Client: The target is the PTS system mannose-specific EIIBCA component from Bacillota, possibly just one domain of it: MNISSIMSKNIIFLGLSASSREEAVRTMADGMVQYGYVSDKEKYLAAVRERENEGTTGIGFGVAIPHGKSDGVKSPCLAYARLAAPVDWNSFDGKPVTSVFLIGVPEKNAGNDHLKILIAISKRLMHEDFRQKLAQAATPEEILEVIKSIDE

The starting nanobody, numbered sequentially along its chain, is: QVQLQESGGGLVQPGGSLRLSCAASGFTNSNYNMGWFRQAPGKEREFVAASTRSGGSTNYADSVKGRFTISTDNAKNTVYLQMNSLNSGDTAVYYCAALVLSTDRGDPDAIRAYWGQGTQVTVSS

Computed backbone of the complex, before any changes:
Amino acid sequence: MNISSIMSKNIIFLGLSASSREEAVRTMADGMVQYGYVSDKEKYLAAVRERENEGTTGIGFGVAIPHGKSDGVKSPCLAYARLAAPVDWNSFDGKPVTSVFLIGVPEKNAGNDHLKILIAISKRLMHEDFRQKLAQAATPEEILEVIKSIDE
Amino acid sequence: QVQLQESGGGLVQPGGSLRLSCAASGFTNSNYNMGWFRQAPGKEREFVAASTRSGGSTNYADSVKGRFTISTDNAKNTVYLQMNSLNSGDTAVYYCAALVLSTDRGDPDAIRAYWGQGTQVTVSS
């Protein structure tokens, strides 16, 4: 499974306004519902919140990867948001978040492919040049191009 | 089994230096970041420094910038914290932490933090 195959420009948000982690995730999840990835938003959001309570998904360097496995997810999906202002995520490096990758997976999707995709995303996010390309992208299409480079 | 072992803590005079080490084991085929945190008596644990495993990106708490340096030795799976110009506000238990971004141990949730047992640093006037 390619990372670019589970991301759509319709769930890429550039300049997302949110005052909290929960608000950011909820707004992104609204897009996942609108475009058919999530059938039960509140069930999915509960799973994301439960995972976050086990430990921050703020991995450092301004990036968070909130995620949830839920019966409320119809198909694997990856949303991206560049936040309009930094938001506290209790991140590993103490810095607020400006880039959010929201991942949804169905409850029965326990294949290793999703772990491999999450490894690939987080590995690339540790490189400053990759983070800069995301920050400099002006359109959802440009975000998708940067994400496609992970699949190479 | 994931294990983190800190060393190098101790008693030091104000203005002195210490170097902390943290050896990591049990991270087979894992992608992780390393960091240092500290907890003074009666306070919440606070972030000190973090580094990518490769050492290519680092961040510091404002209170330690310019005085502390984090570094890594990938061949030894070890992270270091060089602490210079120590003052009484640096007195704390220092914890090594690893943020594991993924593992092949069957855990379906990525991004999990692991902690060492801590090493005491005391700056005494």

Consultant: Every structure and outcome here comes from computer prediction, and none is measured.

Client: The first step edits the nanobody's serine 54 to aspartate and alanine 110 to proline. What happens?

Consultant: Predicted affinity increases, and this becomes the incumbent. In CDR3, Pro110 keeps alanine's contact with target Leu118 and adds Leu115, so its nonpolar ring may suit that helical surface. Position 54 in CDR2 has no consistent contact either way. Binder Asn33 and Tyr60 also gain hydrogen bonds, so the credit can't be assigned to proline alone.

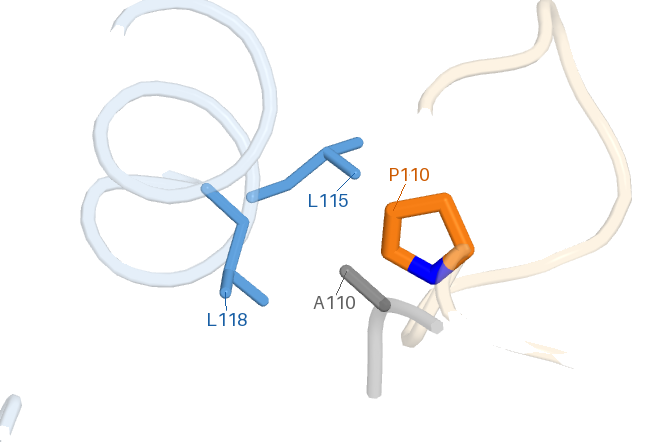
Alanine 110 to proline beside target Leu115 and Leu118, with the old side chain gray, the new one orange and target residues blue. The close-ups each come from a single predicted structure, whose polar contacts are dashed; a bond that most other predictions lack is treated as absent in the text.

Client: What about alanine 50 to tyrosine with isoleucine 111 to aspartate?

Consultant: Predicted affinity is lower, so both are dropped. Tyr50 in CDR2 adds target Phe61 and a hydrogen bond to the Ile59 backbone. Asp111 forms a salt bridge with target Arg51 but loses isoleucine's backbone hydrogen bond to it and the contacts with Ile59 and Leu118. A charge probably sits poorly in that greasy patch.

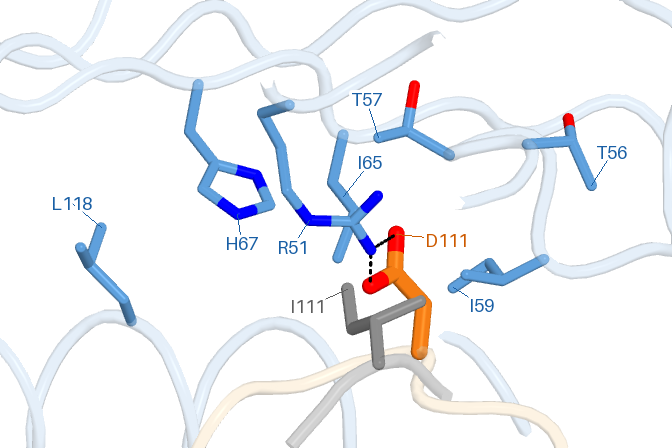
Isoleucine 111 to aspartate among target Arg51, Ile59, Ile65 and Leu118.

Client: And glycine 35 to leucine with serine 51 to alanine?

Consultant: The pair is predicted to impair binding severely, leaving no reliable model of the complex. In the incumbent, Gly35 in CDR1 grazes target Phe92, and Ser51 in CDR2 grazes target Phe61. Leucine may not fit where glycine sat, but that is a guess.

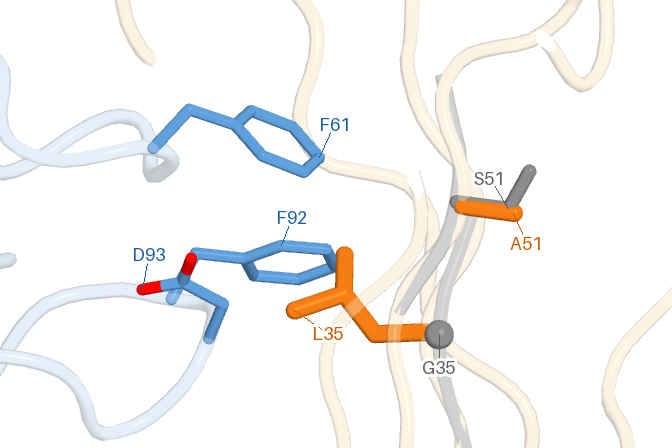
Glycine 35 to leucine and serine 51 to alanine, laid onto the earlier pose near target Phe61, Phe92 and Asp93.

Client: How do alanine 97 to valine and arginine 112 to tryptophan fare?

Consultant: Predicted affinity falls sharply, and the binder's placement is uncertain. Both lie in CDR3, where Ala97 rests against target Phe92 and Arg112 pairs with target Glu54. Valine could crowd the ring, and tryptophan cannot make that salt bridge; either might be responsible.

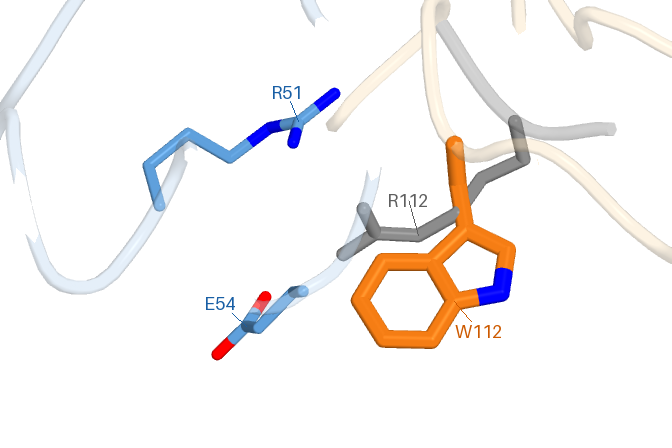
Arginine 112 to tryptophan near target Arg51 and Glu54.

Client: What comes of asparagine 33 to methionine and leucine 101 to isoleucine?

Consultant: They are predicted to boost binding, and both join the incumbent. Met33 in CDR1 gives up a hydrogen bond to the target's Ile59 backbone but touches Phe61 and Asp93 as well as Phe92. A flexible, nonpolar chain plausibly suits those aromatic rings. Ile101 in CDR3 stays against target Met126, loses Ile59 and trades a backbone hydrogen bond to Ser122 for simple contact. Binder Asn59 also gains a hydrogen bond to the target's Asp93 backbone.

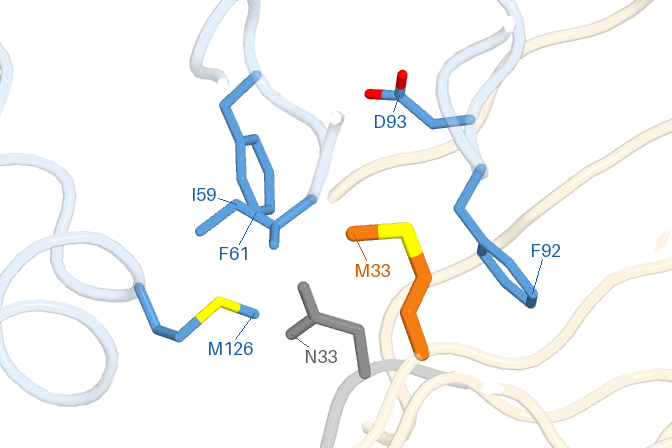
Asparagine 33 to methionine among target Ile59, Phe61, Phe92, Asp93 and Met126.

Client: Next, threonine 52 to phenylalanine and leucine 99 to tryptophan?

Consultant: Predicted affinity is far lower, with no dependable arrangement to inspect. Thr52 in CDR2 already meets target Phe61, and Leu99 in CDR3 lies against target Ile59 and Phe92. Large rings may overfill those spaces, so the incumbent stays.

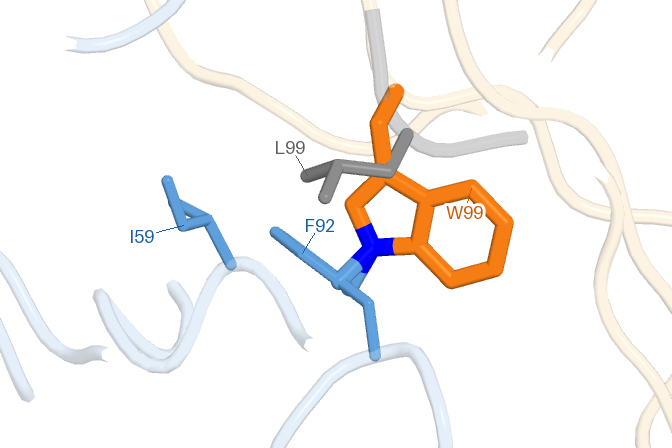
Leucine 99 to tryptophan beside target Ile59 and Phe92.

Client: What do asparagine 31 to glycine and methionine 33 to proline do?

Consultant: They are predicted to diminish binding. Pro33 keeps target Phe61 but loses Phe92 and Asp93, suggesting that methionine's reach matters. Position 31, also in CDR1, has only glancing contact before and after. Binder Ile111 also loses its backbone hydrogen bond to target Arg51.

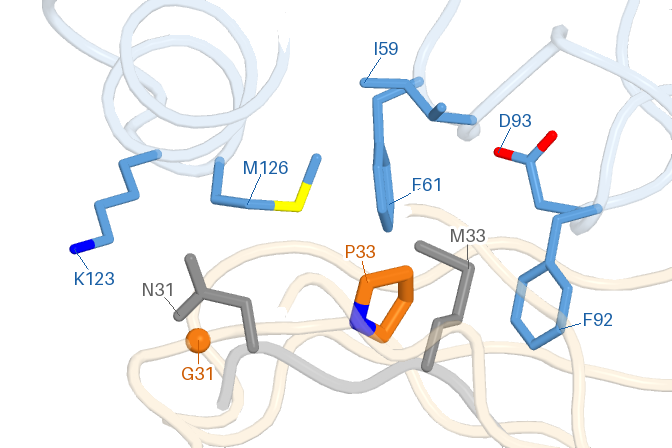
Methionine 33 to proline and asparagine 31 to glycine near target Phe61, Phe92, Asp93 and Met126.

Client: How about asparagine 59 to leucine with proline 110 to lysine?

Consultant: Predicted affinity decreases greatly, and no trustworthy complex emerges. Leucine lacks the polar side chain of CDR2's Asn59, which hydrogen-bonds to target Asp93. Lysine would bring a charge to where Pro110 now nestles against target Leu115, Leu118 and Ile119. Either could be costly.

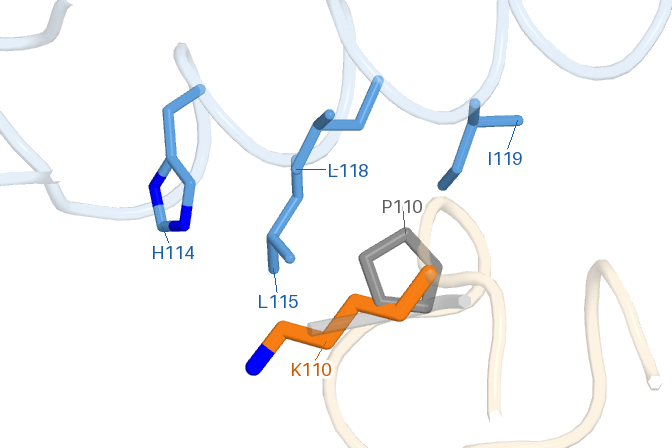
Proline 110 to lysine, laid onto the earlier pose near target His114, Leu115, Leu118 and Ile119.

Client: And serine 57 to aspartate with proline 110 to glycine?

Consultant: Predicted affinity is much lower. Asp57 in CDR2 keeps target Phe61 and gains a salt bridge with Lys95, yet Gly110 only brushes target Leu115 and leaves Leu118 and Ile119. Losing that nonpolar contact, and perhaps proline's rigidity, seems the likelier cause.

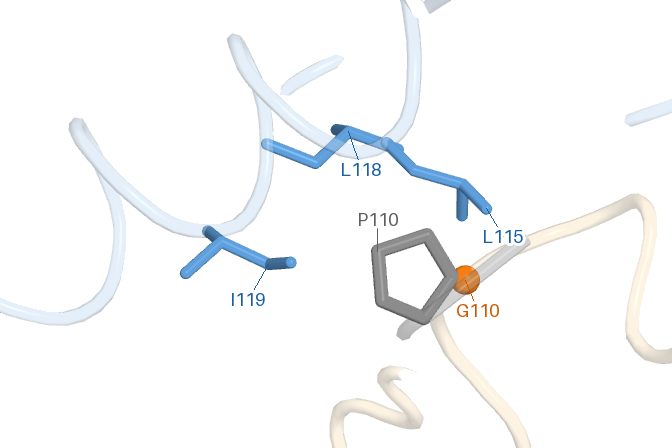
Proline 110 to glycine beside target Leu115, Leu118 and Ile119.

Client: What follows from asparagine 59 to lysine and proline 110 to tryptophan?

Consultant: This step is predicted to impair binding heavily, and the binding geometry is unresolved. Lys59 would put a positive charge near target Lys95, while tryptophan may be too bulky for proline's niche. Each replacement of Pro110 comes with another edit, but together they suggest that a compact nonpolar residue belongs there.

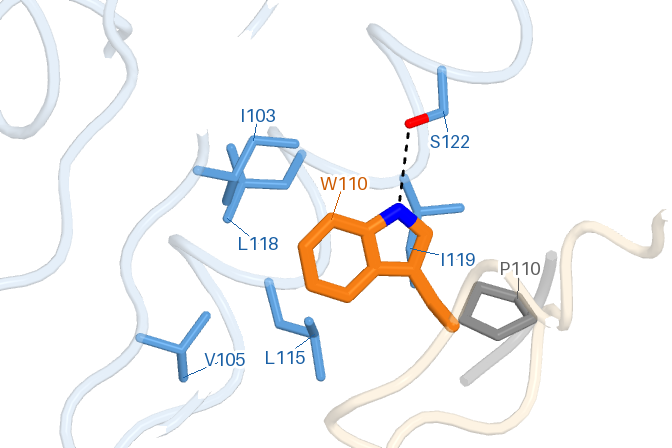
Proline 110 to tryptophan near target Leu115, Leu118, Ile119 and Ser122.

Client: What of threonine 103 to aspartate and alanine 113 to threonine?

Consultant: Predicted affinity is higher, making this the incumbent. Both CDR3 positions previously just skim the target. Asp103 now forms a salt bridge with target Lys123, and the larger Thr113 settles against target Phe92, as binder Ala50 does again. Charge pairing and fuller packing may both contribute.

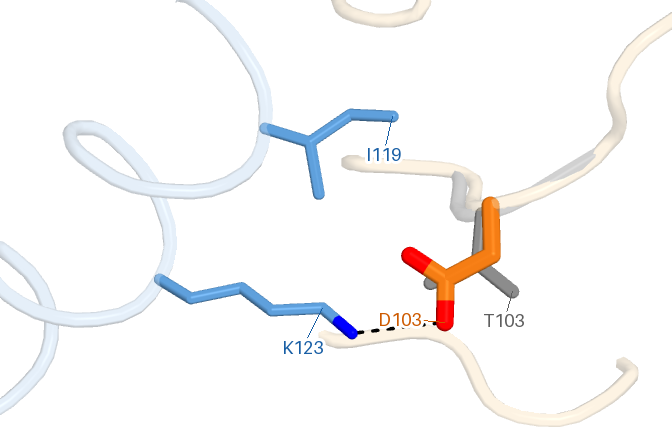
Threonine 103 to aspartate near target Ile119 and Lys123.

Client: Then asparagine 29 to phenylalanine and serine 102 to threonine?

Consultant: Predicted affinity is essentially unchanged, so neither is kept. Position 29 in CDR1 makes no lasting contact with either side chain, and position 102 in CDR3 only skims target Ile119 in both forms. Extra nonpolar surface presumably offers little without something to meet.

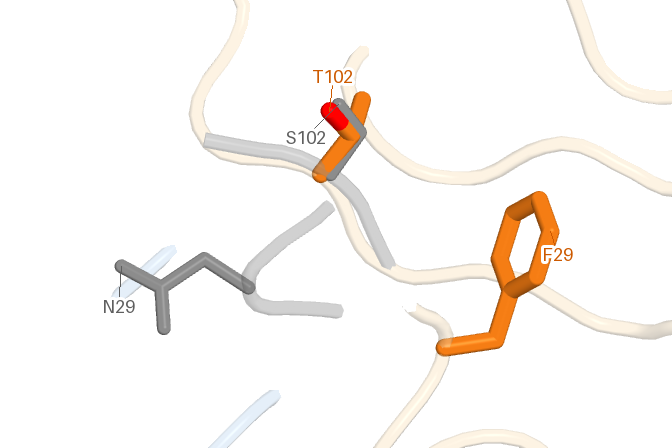
Serine 102 to threonine and asparagine 29 to phenylalanine, with no target residue close enough to be drawn.

Client: How do asparagine 31 to aspartate and serine 57 to asparagine compare?

Consultant: Predicted affinity stays about level, and the incumbent stands. Asp31 turns a faint contact with target Lys123 into a salt bridge, and Asn57 lies more firmly against target Phe61. The contacts don't explain the tie, though binder Asp103 already pairs with that lysine in the incumbent, so another partner may add little.

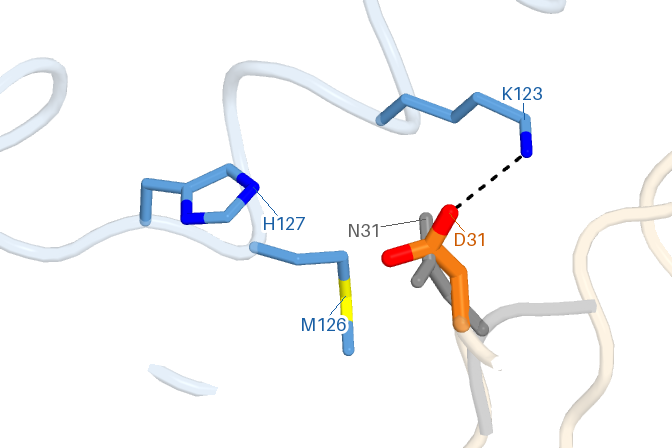
Asparagine 31 to aspartate near target Lys123, Met126 and His127.

Client: What about leucine 99 to tryptophan with aspartate 103 to tryptophan?

Consultant: Predicted affinity decreases steeply. Trp99 keeps target Ile59 and Phe92 and adds Met126. Trp103 lies against target Ile119 and Lys123 but forfeits the salt bridge. The wider contact apparently fails to offset the lost charge pair, possible crowding at 99, or both.

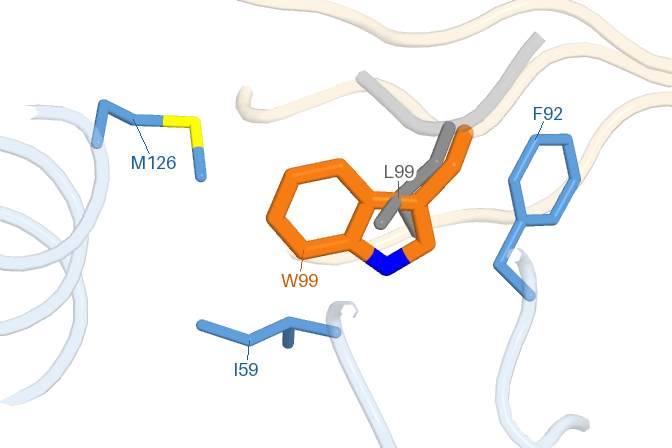
Leucine 99 to tryptophan among target Ile59, Phe92 and Met126.

Client: And alanine 97 to leucine with threonine 113 to serine?

Consultant: These are predicted to diminish binding greatly. Leu97 still touches target Phe92, but Ser113 no longer does. Binder Ile111 loses target Leu118, and binder Asp109 comes near the like charge of target Glu54. As with valine, extra bulk at 97 may displace CDR3, though neither is tested alone.

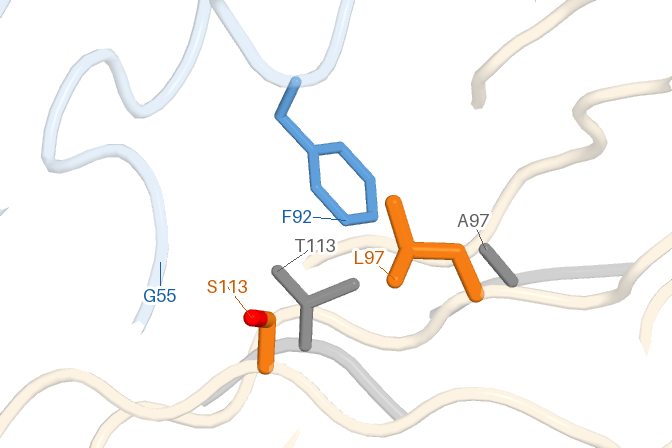
Alanine 97 to leucine and threonine 113 to serine near target Gly55 and Phe92.

Client: What happens with serine 102 to proline and aspartate 103 to threonine?

Consultant: Predicted affinity is lower. Neither new residue holds a contact, so the salt bridge with target Lys123 and the light touch on Ile119 disappear. Binder Ile111 again loses target Leu118. This fits a useful role for Asp103, although proline could also distort the loop.

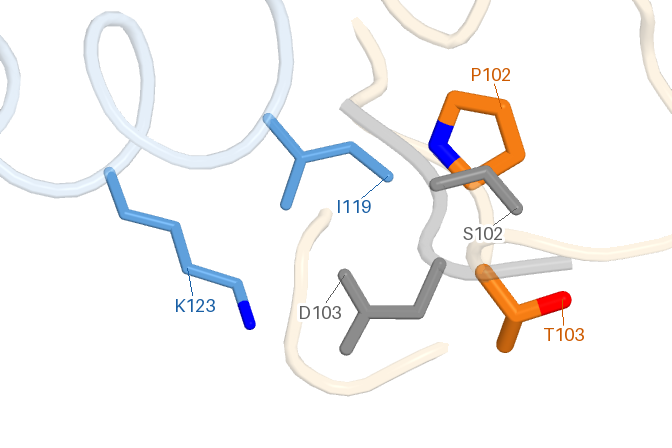
Aspartate 103 to threonine and serine 102 to proline near target Ile119 and Lys123.

Client: And alanine 50 to asparagine with leucine 99 to tryptophan?

Consultant: The combination is predicted to impair binding badly. Asn50 adds a hydrogen bond to the target's Phe92 backbone, and Trp99 again reaches Met126. However, binder Thr52 loses target Phe61, Thr113 loses target Phe92, and Asn59 loses its hydrogen bond. Trp99 accompanies a large predicted drop with every partner edit, suggesting that it pushes its neighbors out of place.

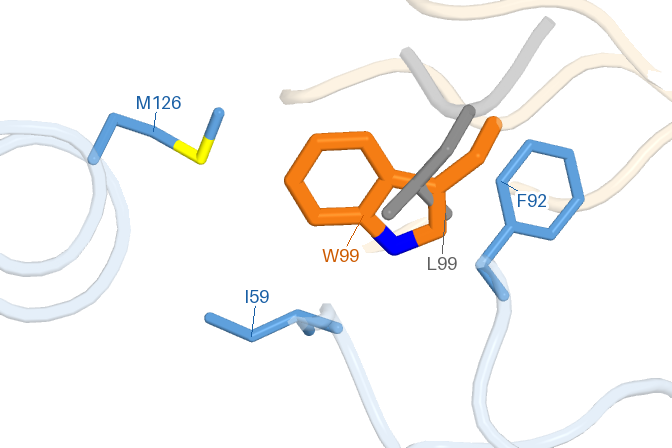
Leucine 99 to tryptophan beside target Ile59, Phe92 and Met126.

Client: Which design is best overall?

Consultant: The incumbent carrying Met33, Asp54, Ile101, Asp103, Pro110 and Thr113. Its predicted affinity is far higher than the starting design's, and its interface is modelled with confidence. Its sequence is: QVQLQESGGGLVQPGGSLRLSCAASGFTNSNYMMGWFRQAPGKEREFVAASTRDGGSTNYADSVKGRFTISTDNAKNTVYLQMNSLNSGDTAVYYCAALVISDDRGDPDPIRTYWGQGTQVTVSS

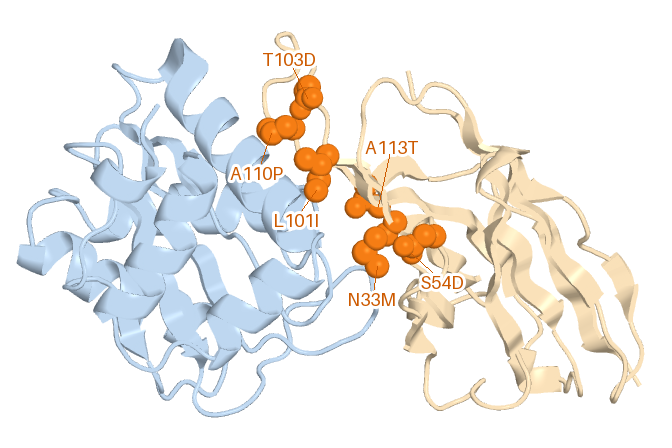
The whole final complex, with the target pale blue, the binder pale orange and side chains that differ from the start as orange spheres.

Client: What does this target want from a binder?

Consultant: The predictions favor closely fitted, mostly nonpolar side chains around target Phe92: small alanines at binder positions 50 and 97, Met33, Leu99, Thr113 and framework Phe37. Target Phe61 is met by Met33 and Thr52. Along the target's helix, they favor compact Pro110 against Leu115, Leu118 and Ile119, with hydrophobic Ile111 beside it and Ile101 against Met126.

The favored polar contacts are binder Asp103 with target Lys123, Asp109 with target Arg51 and His67, and Asn59 with the target's Asp93 backbone. The predictions argue against extra bulk at 35, 50, 52, 97 and 99, replacing Pro110 or Asn59, and trading nonpolar contact for a salt bridge. Since the edits all come in pairs, these preferences for individual positions remain inferences.